# A minibinder against an IS200/IS605 family transposase

The target is an IS200/IS605 family transposase from Bacillota.

Target sequence: MILGFEKNEYATYYIEYRLVFCTRRSRKIFKFASIRKDFKEALVEICNKHNFQLISADTKDYTADLRIKCNCDYSPKQLHQIIRKESTKILAEKHPEIITSKSIWTKNFFVTTNYTINCDDIIADYIESQKRIS

Starting binder: GDDDDDDLEDAIFYLNAFRAYNKKLIKAAAENGKNIEVDPTSTKEKDEDGDIEFIFSAKITNSTKTAEEEIEKLDKAIEEMEKEIKDVFQ

The predicted pose of the binder on its target:
């Protein structure tokens, strides 16, 4: 068994988040294979830059569902803000047709560290709440 | 607002990404023996939170001008769009 625990000057840690977020206006950008590929590559680049470990990335139409292992210096809010901002900027350079003057993602997100429960219904409720009409 | 975002800085970054992409289109077309005009516009709209958002779009047509001429024209159009964005966010 590989433990996967990390160590720095002040902590020994294993911090893995499940992070779910949605495109604004439920734009179905992930119907396009080129965008799915470039988004996953962007996530690898972002995670390498910040010393995160990308465990998995699932994309569906207008949702991203990520598992990311982080260090203890980053809050879940900070992690989300980094990924939200940097993934939008990387995708903007390759896919300007989906980019405006703002992020492609809504401002809020779903996050958990709890892997002992089935979150499918809670995640589905979160995703539904992101469908804003007005 | 969220204090983590610089709306003006981000908007300019995304506009420049839009500019760079459209320059690549002009250059790629020319490498294939075709000159194109890329005529960009921005539309100011309100997002779902009532905040101002600029939607970037471009009309692409065949051109009799060189790639260098069309890139210069694109750059001037993007500069006008940048001025509009700065006026909103100053």
């Amino acid at each position: 068994m590989i433990l996967g625990f990390e160590k720095n000057e002040y902590a020994t840690y294993y911090i893995e988040y499940r992070l779910v977020f949605c495109t604004r206006r439920s734009r179905k950008i992930f119907k396009f294979a080129s965008i799915r590929k470039d988004f996953k590559e962007a996530l690898v680049e972002i995670c390498n830059k910040h010393n995160f470990q990308l465990i998995s990335a699932d994309t569906k139409d207008y949702t991203a569902d990520l598992r990311i292992k982080c260090n203890c210096d980053y809050s879940p809010k900070q992690l989300h803000q980094i990924i939200r901002k940097e993934s939008t900027k990387i995708l903007a350079e390759k896919h300007p047709e989906i980019i405006t003057s703002k992020s492609i993602w809504t401002k809020n997100f779903f996050v958990t560290t709890n892997y002992t429960i089935n979150c499918d219904d809670i995640i589905a409720d979160y995703i539904e709440s992101q469908k804003r009409i007005s | 607002g969220d204090d983590d975002d610089d709306d003006l800085e981000d908007a300019i970054f995304y506009l420049n990404a839009f500019r760079a992409y459209n320059k690549k289109l002009i250059k790629a077309a020319a490498e294939n023996g075709k000159n194109i005009e890329v005529d960009p516009t921005s539309t100011k709209e309100k997002d779902e939170d009532g905040d101002i958002e600029f939607i970037f779009s471009a009309k692409i047509t065949n051109s009799t001008k060189t790639a260098e001429e069309e890139i210069e024209k694109l750059d001037k159009a993007i500069e006008e769009m940048e001025k509009e964005i700065k006026d909103v966010f100053q």

All structures and substitution effects described here are computed, not measured.

## 1. Tyr14 and Glu48

Basically, changing binder tyrosine 14 to histidine and glutamate 48 to leucine pushes predicted binding far downward. In the parent sequence, Tyr14 reaches from the first helix to target Thr88, Lys89, Ala92 and the Ile99–Lys102 loop, while loop residue Glu48 pairs with target Arg24 and Arg25. The mutant cannot be placed reliably, and either the smaller ring or the lost charge could be responsible.

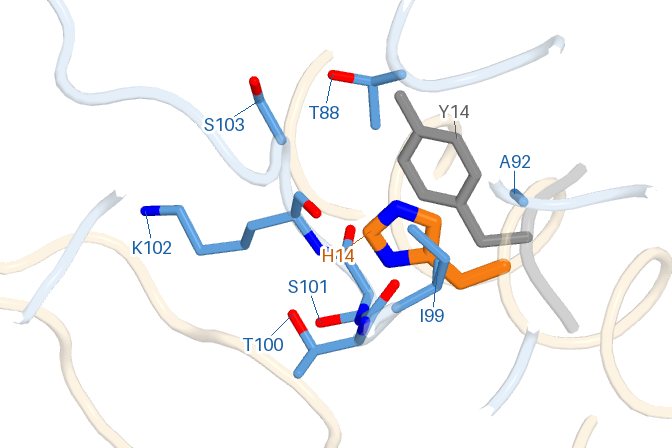
Tyrosine 14 to histidine, overlaid on the earlier pose near target Thr88, Ala92 and Ile99–Ser103, with the old side chain gray, the new orange and target residues blue. Dashes in these pictures mark polar contacts in a single prediction; the text goes by what most predictions agree on, which may be fewer bonds.

## 2. Asp10

The aspartate 10 to glutamine mutant should bind less tightly than the parent sequence. This first-helix position gives up a salt bridge with target Lys85 and rests against Lys102 instead. A neutral amide probably compensates poorly for an acid among these lysines.

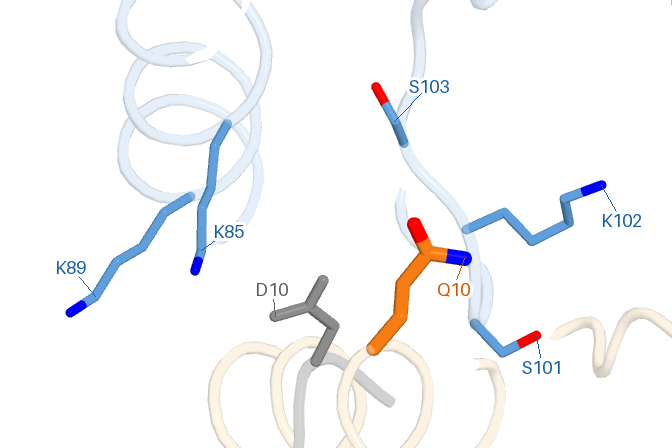
Aspartate 10 to glutamine, with target Lys85, Lys89 and Lys102.

## 3. Glu48

Glutamate 48 to aspartate is predicted to be roughly binding-neutral. The shorter acid leaves target Arg24, Arg25 and Arg132 and hydrogen-bonds to Ser134. Either those salt bridges are dispensable or the new contact offsets their loss. The parent sequence stays.

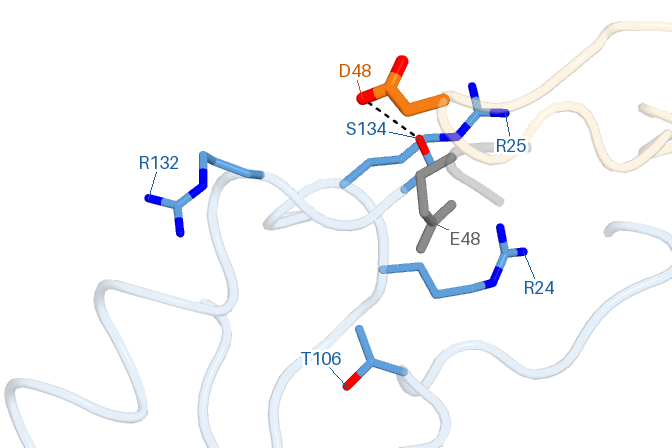
Glutamate 48 to aspartate, with target Arg24, Arg25, Arg132 and Ser134.

## 4. Tyr14 and Asp51

Tyrosine 14 to glutamate with aspartate 51 to glutamine reads as strongly affinity-reducing in the model. No dependable pose emerges. The mutant puts a charge where a ring lay against target Ala92 and Ile99, and removes the second-strand acid that paired with Lys102 and Lys107. Both could be costly.

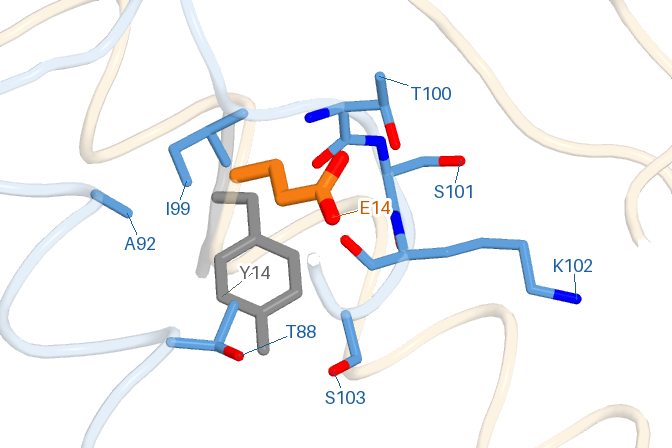
Tyrosine 14 to glutamate, overlaid on the earlier pose near target Ala92, Ile99 and Lys102.

## 5. Asn22 and Leu25

Asparagine 22 to tyrosine with leucine 25 to arginine moves predicted binding upward. Neither first-helix position had a steady contact. Now Tyr22 grazes target Pro96, while binder Arg25 still has no consistent partner. Nearby, binder Tyr21 gains target Glu93 and Lys94, though Asp51 loses target Lys107. These shifts do not clearly explain the gain. Both substitutions enter the parent sequence.

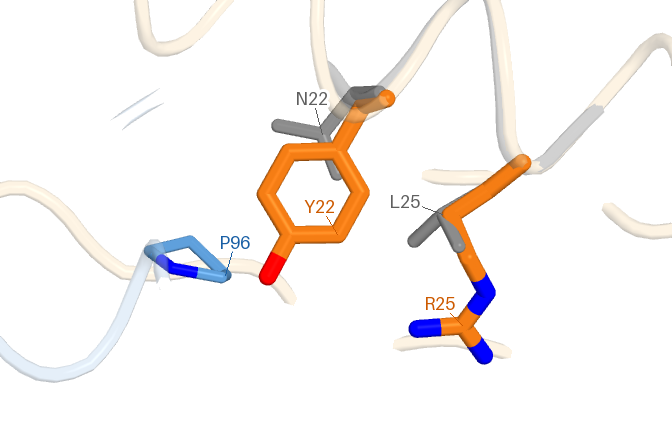
Asparagine 22 to tyrosine and leucine 25 to arginine near target Pro96, with the old binder overlaid on the new pose.

## 6. Phe13 and Tyr21

With phenylalanine 13 to glutamate and tyrosine 21 to aspartate, the binder should hold the target far less tightly. In the parent sequence's first helix, Phe13 covers target Lys85, Glu86 and Lys89, and Tyr21 covers Glu93, Lys94 and Pro96. The mutant has no trustworthy pose, perhaps because it both strips away packing surface and brings acids near the target's glutamates.

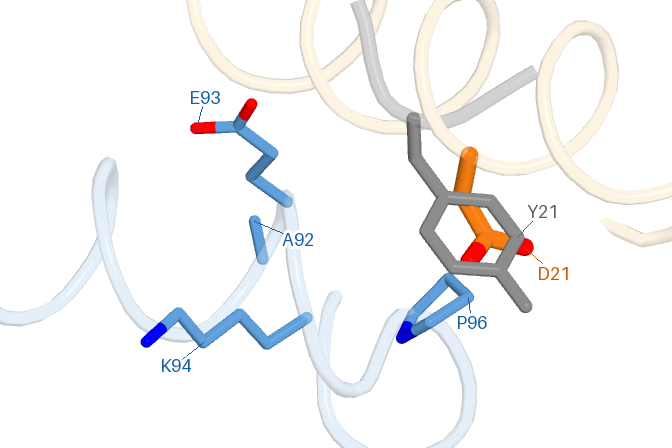
Tyrosine 21 to aspartate, with target Glu93, Lys94 and Pro96.

## 7. Tyr14 and Asp47

Tyrosine 14 to serine with aspartate 47 to glutamine is a large predicted loss for binding. Serine is too small to span the target's helix and loop as tyrosine does, and glutamine cannot keep first-strand Asp47's salt bridge to target Lys102. The complex is too uncertain to show which matters more.

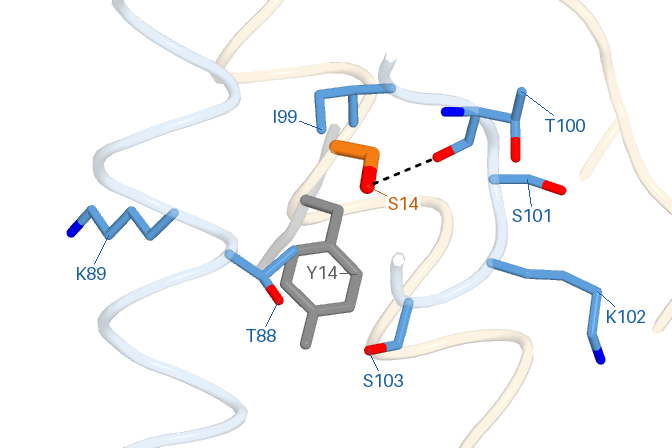
Tyrosine 14 to serine, with target Thr88, Lys89 and Ile99–Ser103.

## 8. Asp5 and Ala17

The model marks aspartate 5 to histidine with alanine 17 to glutamine as affinity-reducing. Loop position 5 has no steady partner before or after. Position 17, in the first helix, moves from target Lys89 to Ala92, while binder Glu9 and Glu48 lose salt bridges to target Lys85 and Arg24, respectively. Glutamine may be too long here, though its effect is not isolated.

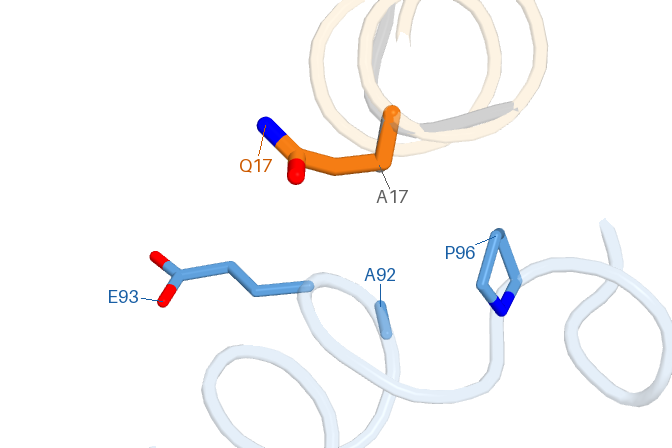
Alanine 17 to glutamine near target Ala92, Glu93 and Pro96, with the old binder overlaid on the new pose.

## 9. Asp5 and Phe13

Aspartate 5 to glutamate with phenylalanine 13 to tyrosine leaves predicted binding about where it was. Position 5 remains unengaged. Tyr13 keeps target Lys89 and hydrogen-bonds to Glu93, but leaves Lys85 and Glu86. Either ring seems acceptable, and the parent sequence is retained.

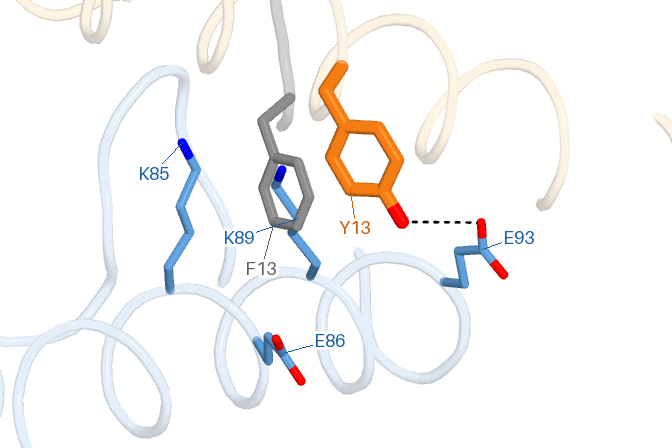
Phenylalanine 13 to tyrosine, with target Lys85, Glu86, Lys89 and Glu93.

## 10. Ala17 and Tyr21

The mutant combining alanine 17 to valine and tyrosine 21 to glycine should bind about as well as the parent sequence. Val17 trades target Lys89 for Ala92, Glu93 and Ile99, while Gly21 only brushes Pro96. Binder Arg25 now pairs with target Glu97, but binder Glu9 and Glu48 lose salt bridges. Gains and losses may cancel, and neither substitution is kept.

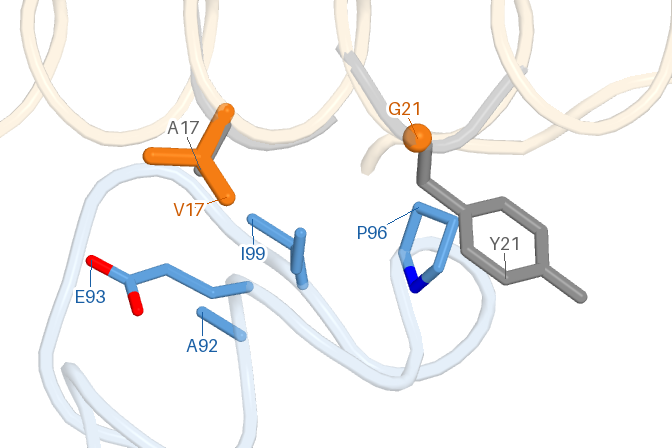
Alanine 17 to valine and tyrosine 21 to glycine near target Ala92, Glu93, Pro96 and Ile99, with the old binder overlaid on the new pose.

## 11. Tyr14 and Asp47

Tyrosine 14 to phenylalanine with aspartate 47 to glutamate is a predicted loss for binding. Phe14 still lies against target Thr88 and Ser101–Ser103 but loses Lys85 and Ile99. Glu47 switches from target Lys102 to Arg25, and binder Glu48 loses its salt bridges to target Arg24 and Arg25. The missing hydroxyl or the longer acid could account for the drop.

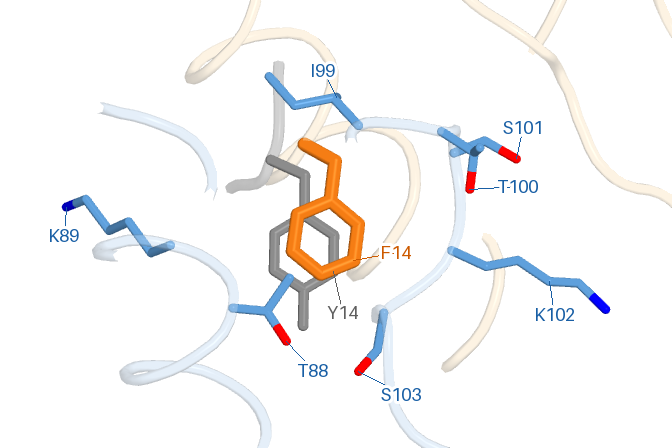
Tyrosine 14 to phenylalanine, with target Thr88, Ile99 and Ser101–Ser103.

## 12. Asp4 and Tyr14

Aspartate 4 to serine with tyrosine 14 to valine is computed to be strongly affinity-reducing. The mutant settles into no credible pose. Loop residue Asp4 has no steady contact in the parent sequence, so suspicion falls on Val14, which is hydrophobic but lacks the ring's reach and flat face.

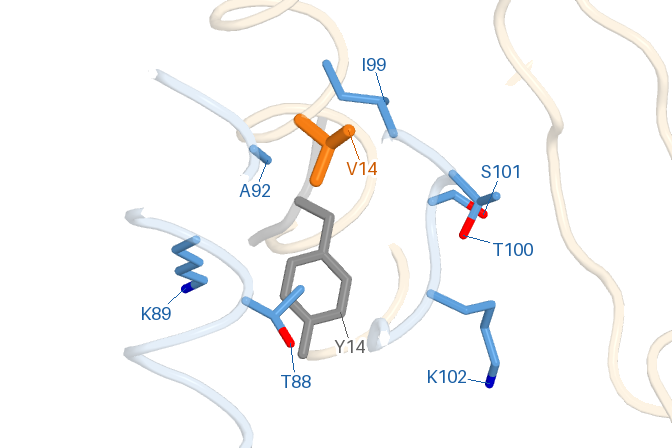
Tyrosine 14 to valine, with target Thr88, Ala92 and Ile99–Lys102.

## 13. Phe13 and Ala17

Phenylalanine 13 to tyrosine with alanine 17 to threonine drives predicted binding sharply upward. Tyr13 keeps only target Lys89, and Thr17 moves from Lys89 to Ala92 and Glu93. Binder Tyr14 gains target Lys89 and Ala92, and binder Asp5 pairs with target Arg84.

Tyr13 made little difference alongside Glu5, which points toward Thr17 or the combination, although threonine is never tried alone. Its compact, partly polar side chain may suit a spot between an alanine and a glutamate. Both substitutions join the parent sequence.

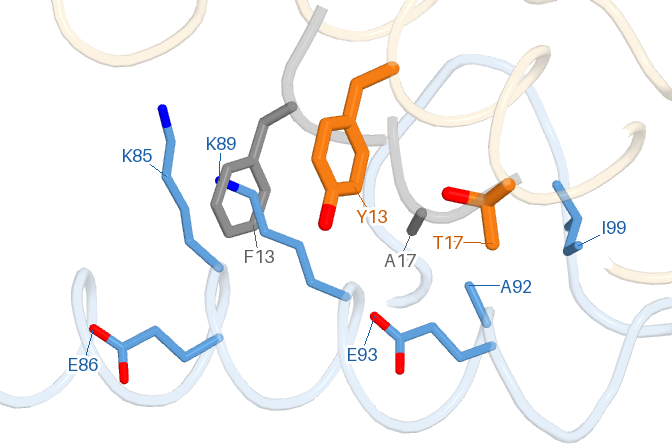
Alanine 17 to threonine and phenylalanine 13 to tyrosine, with target Lys89, Ala92, Glu93 and Ile99.

## 14. Tyr21

The tyrosine 21 to glycine mutant should bind more tightly than the parent sequence. Tyr21 rested on target Pro96, which glycine scarcely reaches. However, binder Tyr14 and Thr17 gain target Ile99, and binder Arg25 pairs with target Glu97, while binder Asp7 loses target Lys102.

Removing the ring may let the helix settle closer. The same substitution brought no net gain together with Val17, so its benefit seems to depend on its neighbors. Gly21 is carried forward.

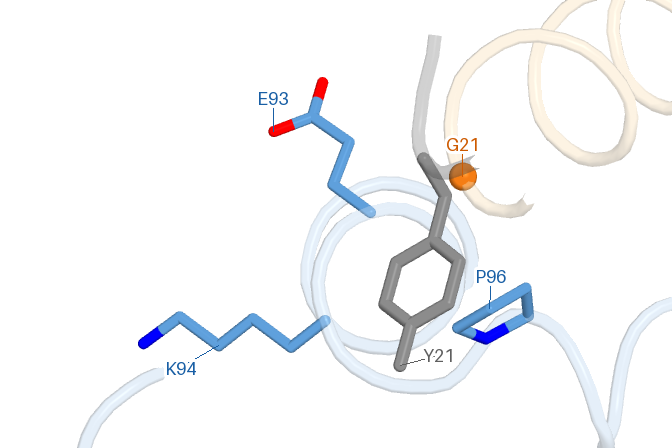
Tyrosine 21 to glycine, with target Glu93, Lys94 and Pro96.

## 15. Asp6 and Phe18

Aspartate 6 to asparagine with phenylalanine 18 to leucine is a large predicted loss for binding. Loop position 6 has no steady contact in either form. In the first helix, Leu18 keeps target Ile99 and adds Pro96, so the contacts do not explain the drop. Phenylalanine's shape or aspartate's charge may matter indirectly.

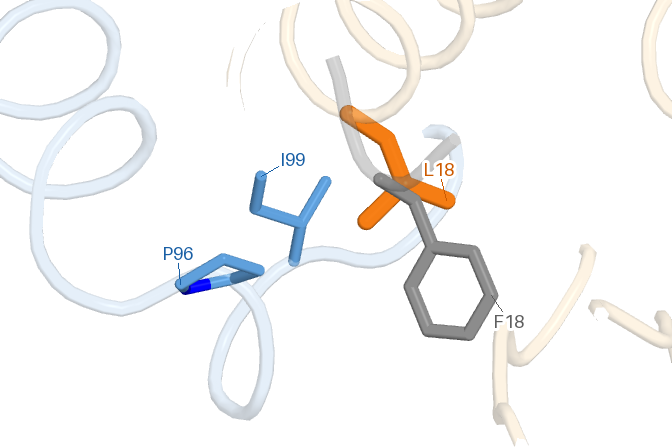
Phenylalanine 18 to leucine, with target Pro96 and Ile99.

## 16. Lys23 and Asp51

The prediction for lysine 23 to alanine with aspartate 51 to glutamate is essentially affinity-neutral. First-helix position 23 stays out of the interface. The longer acid at 51 keeps target Lys107 and also reaches Lys102, but the added salt bridge brings no evident benefit. The parent sequence stands.

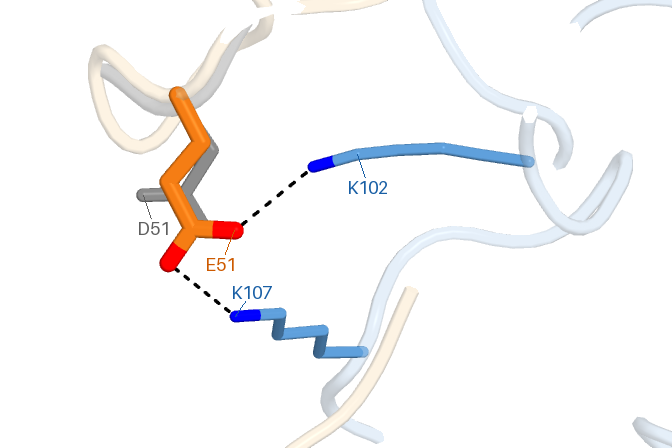
Aspartate 51 to glutamate, with target Lys102 and Lys107.

## 17. Ser42 and Lys44

Serine 42 to methionine with lysine 44 to arginine hardly shifts predicted binding. Neither first-strand position engages the target steadily before or after, which probably explains the tolerance. Binder Asp7 gains target Lys102, while binder Glu45 and Ile55 lose packing against target Arg25. Neither substitution is kept.

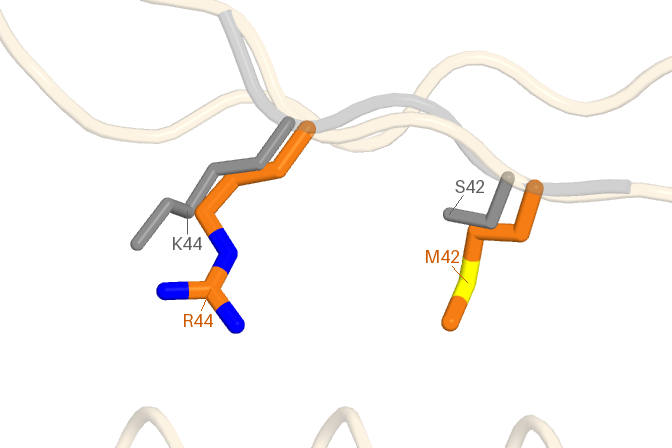
Serine 42 to methionine and lysine 44 to arginine, with no target residue close enough to be drawn.

## The resulting design

The best design is mutant 14, which differs from the start by Tyr13, Thr17, Gly21, Tyr22 and Arg25, all in the first helix. It is predicted to bind far better than the starting binder, with a confidently modelled interface.

Final binder: GDDDDDDLEDAIYYLNTFRAGYKKRIKAAAENGKNIEVDPTSTKEKDEDGDIEFIFSAKITNSTKTAEEEIEKLDKAIEEMEKEIKDVFQ

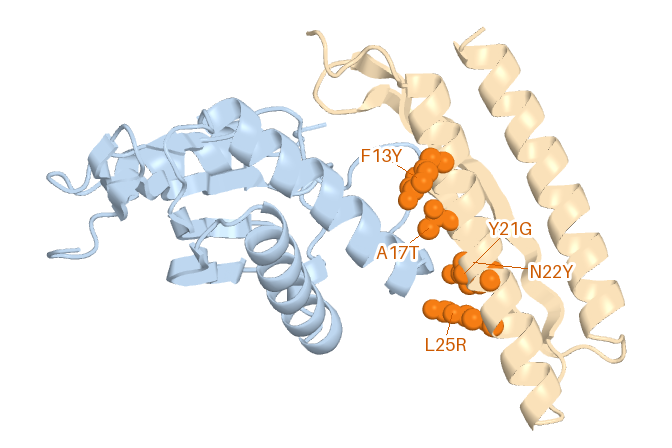
The final complex, with the target pale blue, the binder pale orange and side chains that differ from the start as orange spheres.

## What the predictions favor for this target

The predictions favor a binder that holds the target's Ile99–Lys102 loop between a helix and a strand. Binder Tyr14 appears central, spanning that loop and target Thr88, Lys89 and Ala92. Every mutant replacing it fares worse, phenylalanine least severely, though each carries a second substitution. Binder Ala11 and Phe54 make backbone hydrogen bonds with target Ser101, while Ile55 and Phe56 add hydrophobic packing. Those last four positions are untested.

Along the helix, the favored combination is an aromatic ring at 13 against target Lys89, compact threonine at 17 against Ala92, Glu93 and Ile99, and phenylalanine at 18 against Ile99. Glycine at 21 suits that setting, with binder Tyr22 on target Pro96 and binder Arg25 paired with target Glu97.

The target's basic patch of Arg24, Arg25, Lys102 and Lys107 is met by acids at binder positions 45, 47, 48, 51 and 53. Either acid length seems tolerated at 48 and 51, and aspartate is favored over glutamine at 10.

The predictions argue against replacing Tyr14 or neutralizing Asp10. With less certainty, because the substitutions come in pairs, they also disfavor acids at 13 and 21, glutamine at 17, leucine at 18 and removing charge at 47, 48 or 51.